User: The target is the SUKH-3 immunity protein from Actinokineospora globicatena, possibly one domain of it.

Target sequence: MRESYVWAPQTFEVLRAVGWTSDRAVDTARWEAEIGAGGFTIGDPTFEPTRRFLAEFGDLEVDDHGPGIPKGCIWFTIAPLAIWRRAASAVRTAERLGVNQVYPIGHVQGHAILVMSDEGEVYVDWGPGHANLGSEREAIARLIQGDPVSVFNPRPS

Starting binder: SDAELDRALDEIFDRLELEDPDDDRRYRDLSRRALSGELPKEEARRAIDTVADALGLGAFEFVSLVMYGMGDPDDPDARAAARKLLRRILER

Here is the predicted structure of the unmutated complex.
């Protein structure tokens, strides 16, 4: 239970509207089966941040049309996607990010990929570049608010 | 690449025109430096915030438009994402 994290009021309103609650813990079994079928190791402590994240935020879809976030136009879905069916693709992504392992957790704007690292950091990968969005709830807040990315590292051409 | 970045930035600035031509030149250059890795991370972050605000965008929106414009020009998914994002920006 992450009762100590404090959402900005506008962020909280968006989360509540899409079904988030402070004690949210949805069943992750189907996503674990899908991720495991893609060749990822899911019985390892490296997966635990992903399991926790999906239990709290899985199946949420946020489309920010509300008046409380005037410059936010970020929409995203938390669910592993078919485009991340294979662990081999994730190895290349992990290398670009400079982390040991990543797991698929969703997408942004129907295209950019959201991944969770083994250390619990969320990244968005647009392809040509990527950004670290921070940990679990911090990353969700950044996505909803349209908040500035902390790091940009373009892919070598 | 730098050419892909320049192309993406030119498309954004041409579409979302700034009123002051001096600001237009300055912010194009600042964006290129911030997004090419030329600036230290915190300076790049502040630069992105500055440019996005001048364009009437959130920082994440601005970066997303750049990244989709840098992608393979024949990638229909990146182009669709860019079009949808830009449409929603222009409608507000």

Reply: All structures and binding outcomes discussed here are computed predictions, not measurements.

User: What happens with binder substitutions Leu35 to Phe, Lys41 to Glu and Phe60 to Leu?

Reply: Leu35 and Lys41 only graze the target, while Phe60 sits in a hydrophobic patch including target Ile74, Trp126 and Leu143. Computed binding goes up, making this the incumbent, the design that further variants build on. Leu60 touches only target Ile74 and Gly146, but binder Ala59 gains a backbone hydrogen bond to that glycine, and Phe35 meets target Phe152. The smaller leucine may let the backbones approach, though no substitution is isolated.

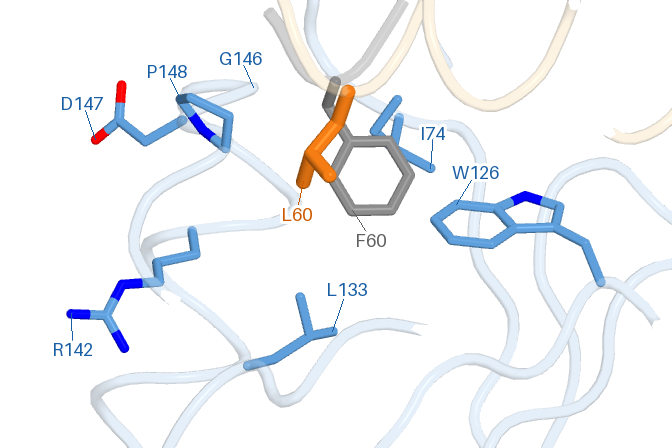
Phe60 to Leu near target Ile74 and Gly146, with the old side chain gray, the new orange and target residues blue. Throughout, dashed lines are the polar contacts of just the one model drawn; some don't hold up in repeat predictions, and the text doesn't count them.

User: What about Glu61 to Arg with Ala78 to Gln?

Reply: Glu61 brushes target Gly72 and Ile74, and Ala78 brushes target His111. Computed binding goes down sharply. Arg61 hydrogen-bonds to the target backbone and Gln78 to target His111, but binder Ser64 and Tyr68 lose their hydrogen bonds to target Gln109, apparently a poor trade.

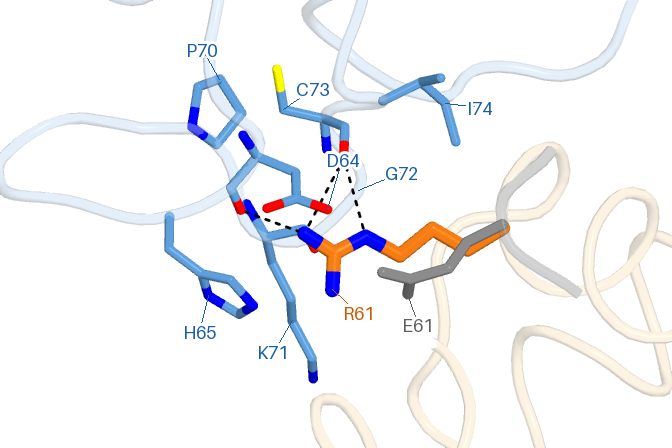
Glu61 to Arg near target Asp64, Lys71 and Cys73.

User: And Glu61 to His, Tyr68 to Met and Asp75 to Thr?

Reply: Glu61 makes light contact and Asp75 nothing steady, whereas Tyr68 hydrogen-bonds to target Gln109 and the Val108 backbone. Computed binding falls a long way. His61 bonds to the backbone of target Cys73, but Met68 only rests against target Gln109 and His111. Losing the tyrosine hydroxyl probably contributes.

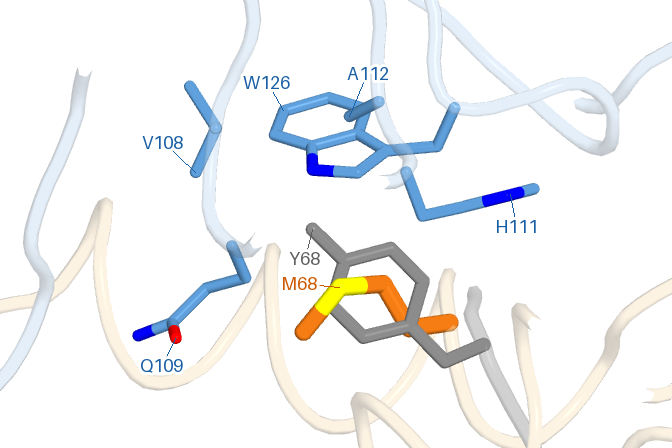
Tyr68 to Met near target Val108, Gln109 and His111.

User: How do Glu61 to Tyr, Ser64 to Ala and Ala81 to Gly fare?

Reply: Glu61 skims the surface, Ser64 hydrogen-bonds to target Gln109 and Trp126, and Ala81 touches target His111. There is a large drop in computed binding. Tyr61 lies against target Gly72 and Ile74, but Ala64 cannot make serine's bonds, and Gly81 may loosen its helix.

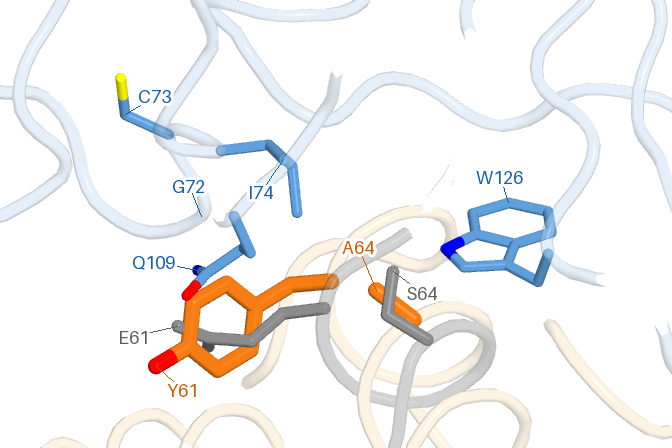
Glu61 to Tyr and Ser64 to Ala near target Ile74, Gln109 and Trp126.

User: What about Leu60 to Lys and Arg92 to Thr?

Reply: Leu60 contacts target Ile74 and Gly146, while Arg92 grazes target Asp64 and Gly72. Computed binding goes down steeply, and the binder cannot be placed reliably. A charge in the hydrophobic patch is a plausible cause.

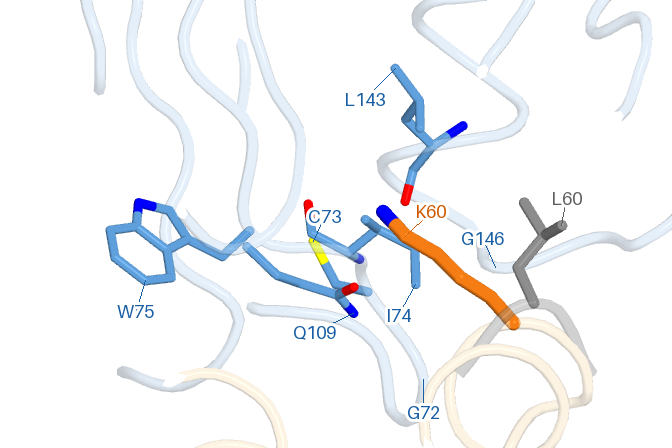
Leu60 to Lys, overlaid on the incumbent's pose, near target Ile74 and Leu143.

User: And Ala59 to Ser with Leu60 to Phe?

Reply: Ala59 has the backbone bond to target Gly146, which Leu60 also touches. Computed binding goes down. Phe60 reaches much more of the hydrophobic patch, yet the backbone bond disappears. This suggests that how the helix sits matters more than how much the side chain touches.

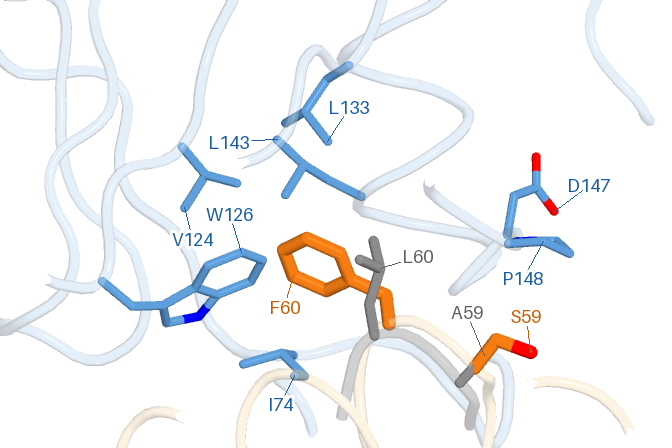
Leu60 to Phe and Ala59 to Ser near target Ile74, Trp126 and Pro148.

User: What does Glu61 to Arg do alongside Lys84 to Leu?

Reply: Glu61 brushes target Gly72 and Ile74, and Lys84 lies against target Trp75. The pair lowers computed binding. Leu84 has no steady contact, and Arg61 again bonds to the target backbone while both bonds to target Gln109 vanish. The recurrence hints that arginine here disturbs that network.

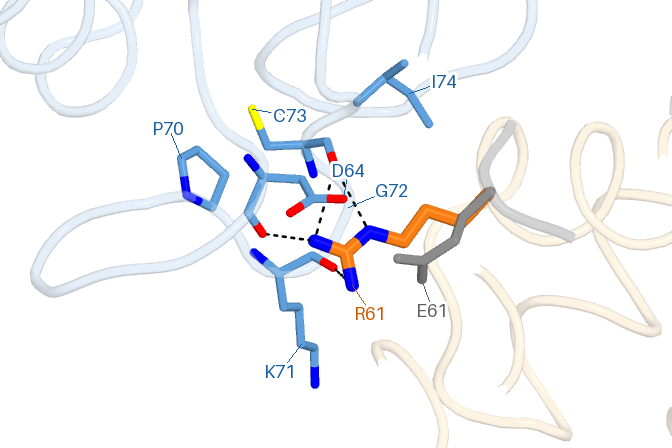
Glu61 to Arg beside target Lys71, Gly72 and Cys73.

User: How about Gly58 to Leu and Tyr68 to Ile?

Reply: Gly58 grazes target Gly72 and Gly146, while Tyr68 spans target Val108, Gln109, His111, Ala112 and Trp126. Computed binding drops. Leu58 makes firmer contact, but Ile68 keeps only target His111, probably because it lacks tyrosine's reach and hydroxyl.

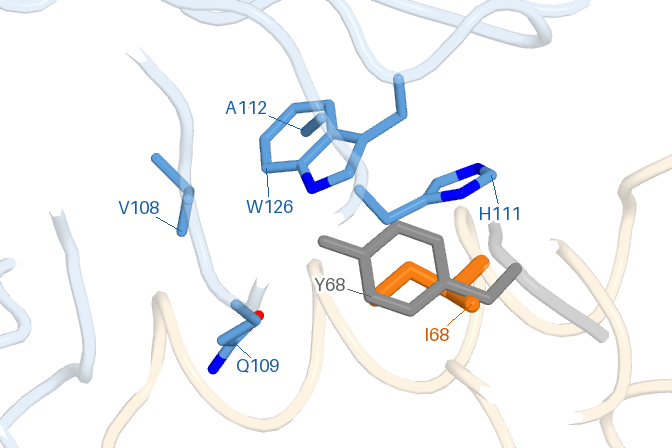
Tyr68 to Ile near target Gln109, His111 and Trp126.

User: And Arg45 to Val with Lys84 to Arg?

Reply: Arg45 hardly reaches target Pro148 and Val149, and Lys84 rests on target Trp75. Computed binding goes up, and this variant becomes the incumbent. Val45 fits against target Pro148, Val149 and Ser150. Arg84 keeps the tryptophan contact and adds salt bridges to target Asp63 and Asp64. Valine seems suited to the largely nonpolar stretch and arginine's broad charged group to the acidic pair, though their contributions cannot be separated.

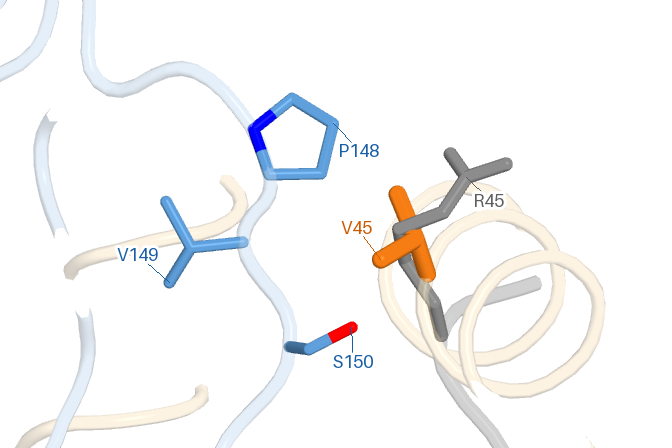
Arg45 to Val near target Pro148, Val149 and Ser150.

User: What about Val45 to Ala, Leu60 to Trp and Tyr68 to Phe?

Reply: Val45 covers target Pro148 through Ser150, Leu60 touches target Ile74, Leu143 and Gly146, and Tyr68 bonds to target Gln109. Computed binding declines. Trp60 spreads across the patch, the binder shifts, and its Ala59 loses the backbone bond. Ala45 keeps only target Val149, and Phe68 has no hydroxyl, so each substitution could contribute.

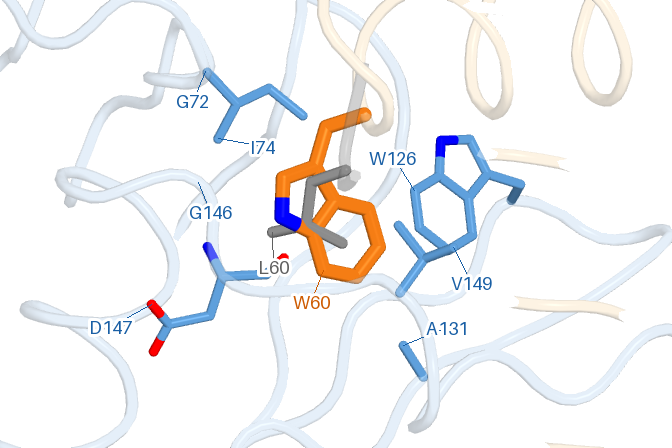
Leu60 to Trp near target Ile74, Trp126 and Gly146.

User: How do Glu41 to Asp, Ser64 to Val and Leu85 to Tyr compare?

Reply: Glu41 hydrogen-bonds to target Ser150, Ser64 bonds to target Gln109 and Trp126, and Leu85 grazes that glutamine. Computed binding goes far down. Tyr85 presses against target Gln109, but Asp41 and Val64 make none of those bonds, and binder Tyr68 loses its own. The missing polar links likely matter.

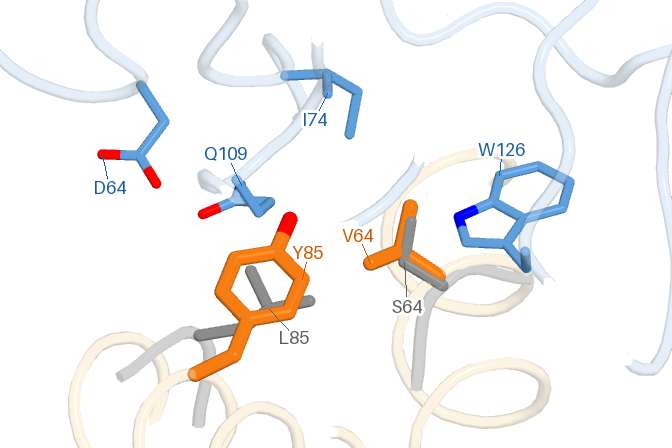
Ser64 to Val and Leu85 to Tyr near target Gln109 and Trp126.

User: And Ala78 to Asp with Leu85 to Phe?

Reply: Ala78 rests on target His111, and Leu85 skims target Gln109. Computed binding goes down. Asp78 hydrogen-bonds to the histidine and Phe85 contacts the glutamine, which loses its bond to binder Ser64. Like tyrosine, this ring may crowd the network.

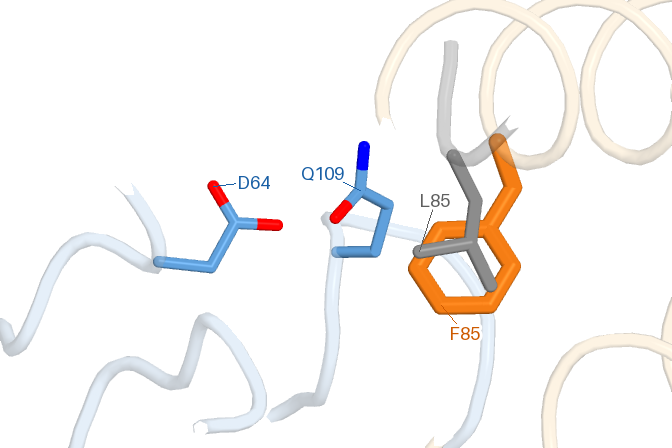
Leu85 to Phe near target Asp64 and Gln109.

User: What happens with Asp77 to Ser and Arg88 to Trp?

Reply: Asp77 brushes target His111, and Arg88 forms a salt bridge with target Asp64. Computed binding holds about level, so the incumbent stays. Ser77 hydrogen-bonds to the histidine, while Trp88 lies against target Asp64 and His65 and bonds to the former's backbone. These gains may offset the lost salt bridge.

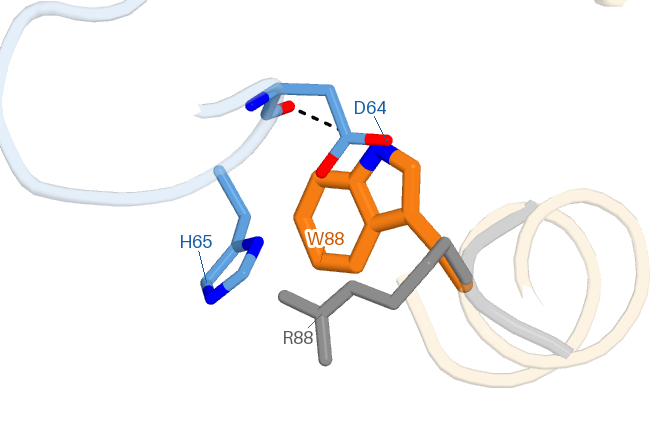
Arg88 to Trp near target Asp64 and His65.

User: How about Gly56 to Ala and Asp77 to Glu?

Reply: Gly56 and Asp77 lightly touch target Lys71 and His111, respectively. Computed binding drops sharply, and no dependable pose emerges. Such faint contacts do not explain it, though the loop may need glycine's backbone freedom.

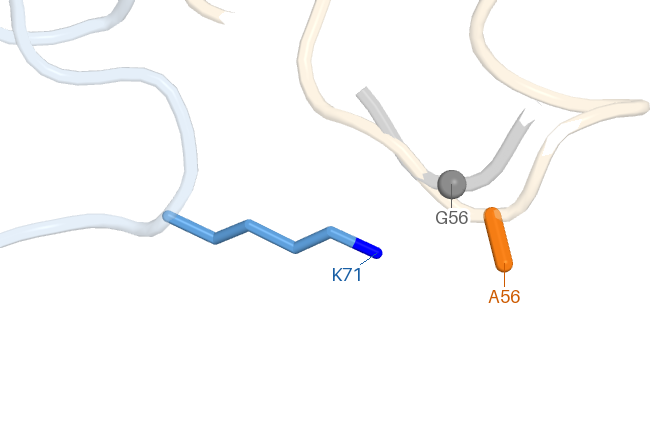
Gly56 to Ala, overlaid on the incumbent's pose, near target Lys71.

User: And Gly58 to Tyr, Glu61 to Ile and Met67 to Gln?

Reply: Gly58 and Glu61 sit by target Gly72, while Met67 nestles among target Trp126, Pro128, Gly129 and Val151. Computed binding goes down heavily, and the binder's placement is uncertain. Polar glutamine may suit that nonpolar surface poorly, but the other substitutions could share the blame.

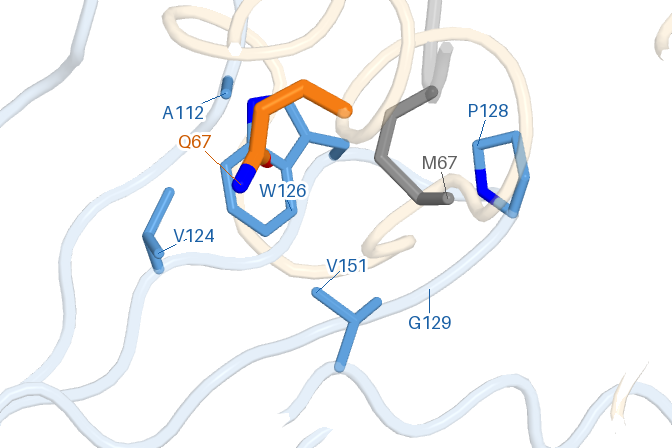
Met67 to Gln, overlaid on the incumbent's pose, near target Trp126, Pro128 and Val151.

User: What about Phe35 to Gln with Met67 to Gly?

Reply: Both old residues touch target Val151, and Met67 also covers target Trp126, Pro128 and Gly129. The fall in computed binding is large. Both replacements scarcely reach the target, so lost hydrophobic packing is a likely cause, perhaps along with a helix weakened by glycine.

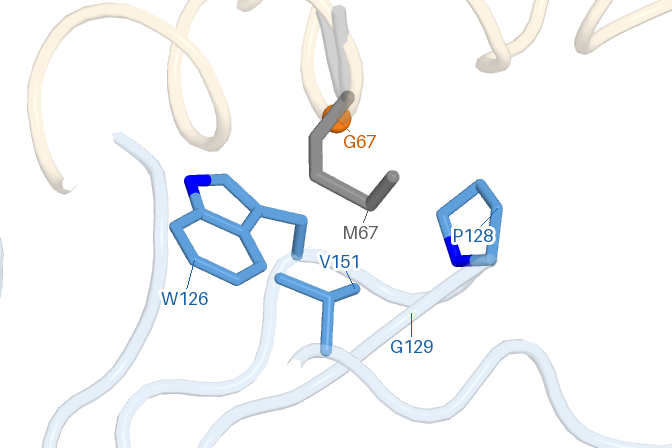
Met67 to Gly near target Trp126, Pro128 and Val151.

User: And Glu61 to Asp, Met67 to Ile and Asp75 to Glu?

Reply: Glu61 touches target Gly72, Met67 covers that same nonpolar surface, and Asp75 grazes target His111. Computed binding goes down steeply. The binder shifts, Asp61 bonds to target Gln109 and the Ile74 backbone, and Ile67 keeps only target Trp126 and Pro128. Branched isoleucine may lack methionine's reach, though Asp61 could also drive the shift.

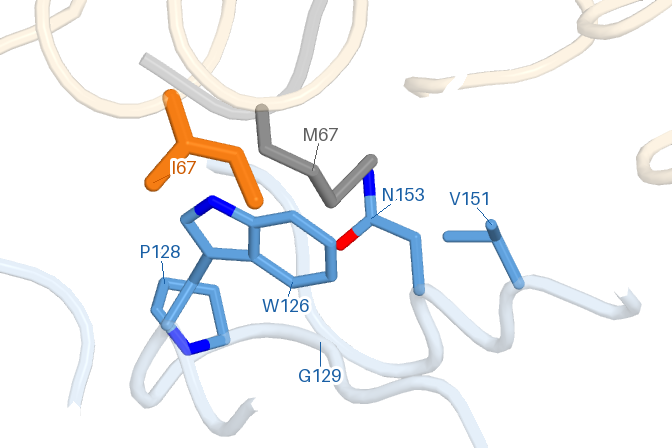
Met67 to Ile near target Trp126, Pro128 and Gly129.

User: Which design is best overall?

Reply: The incumbent, which improves on the start in computed binding, carries Leu35 to Phe, Lys41 to Glu, Arg45 to Val, Phe60 to Leu and Lys84 to Arg.

Its sequence: SDAELDRALDEIFDRLELEDPDDDRRYRDLSRRAFSGELPEEEAVRAIDTVADALGLGALEFVSLVMYGMGDPDDPDARAAARRLLRRILER

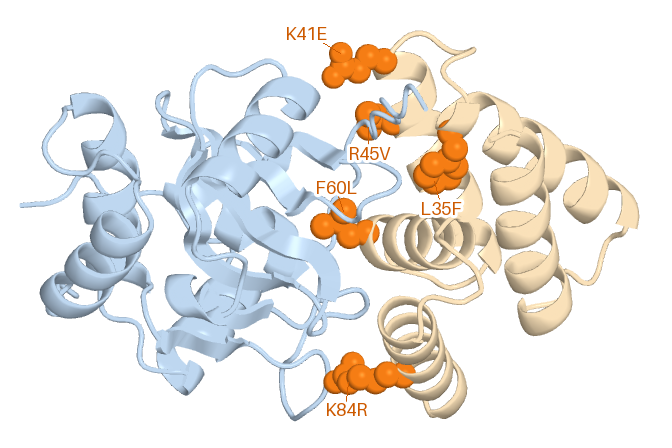
The whole final complex, with the target pale blue, the binder pale orange and side chains that differ from the start as orange spheres.

User: What does this target want from a binder?

Reply: Every variant combines substitutions, so the preferences are inferred. Along the binder's fourth helix, the predictions favor a medium-sized hydrophobic Leu60 near target Ile74 and Leu143, with its backbone and that of Ala59 bonded to target Gly146. They favor hydroxyl-bearing Ser64 and Tyr68 facing target Gln109, and long, flexible Met67 across target Trp126, Pro128 and Val151.

On the flanks, they favor nonpolar Phe35 and Val45 along target Pro148 through Val151, Glu41 reaching target Ser150, and Arg84 against target Asp63 and Asp64. Binder position 88 appears more tolerant.

They disfavor lysine or large rings at binder position 60, rings at 85, shortening Met67 and removing either hydroxyl. Variants replacing binder Gly56, Gly58 or Glu61 also fare worse, and added contacts do not raise computed binding when the hydrogen bonds to target Gln109 are lost.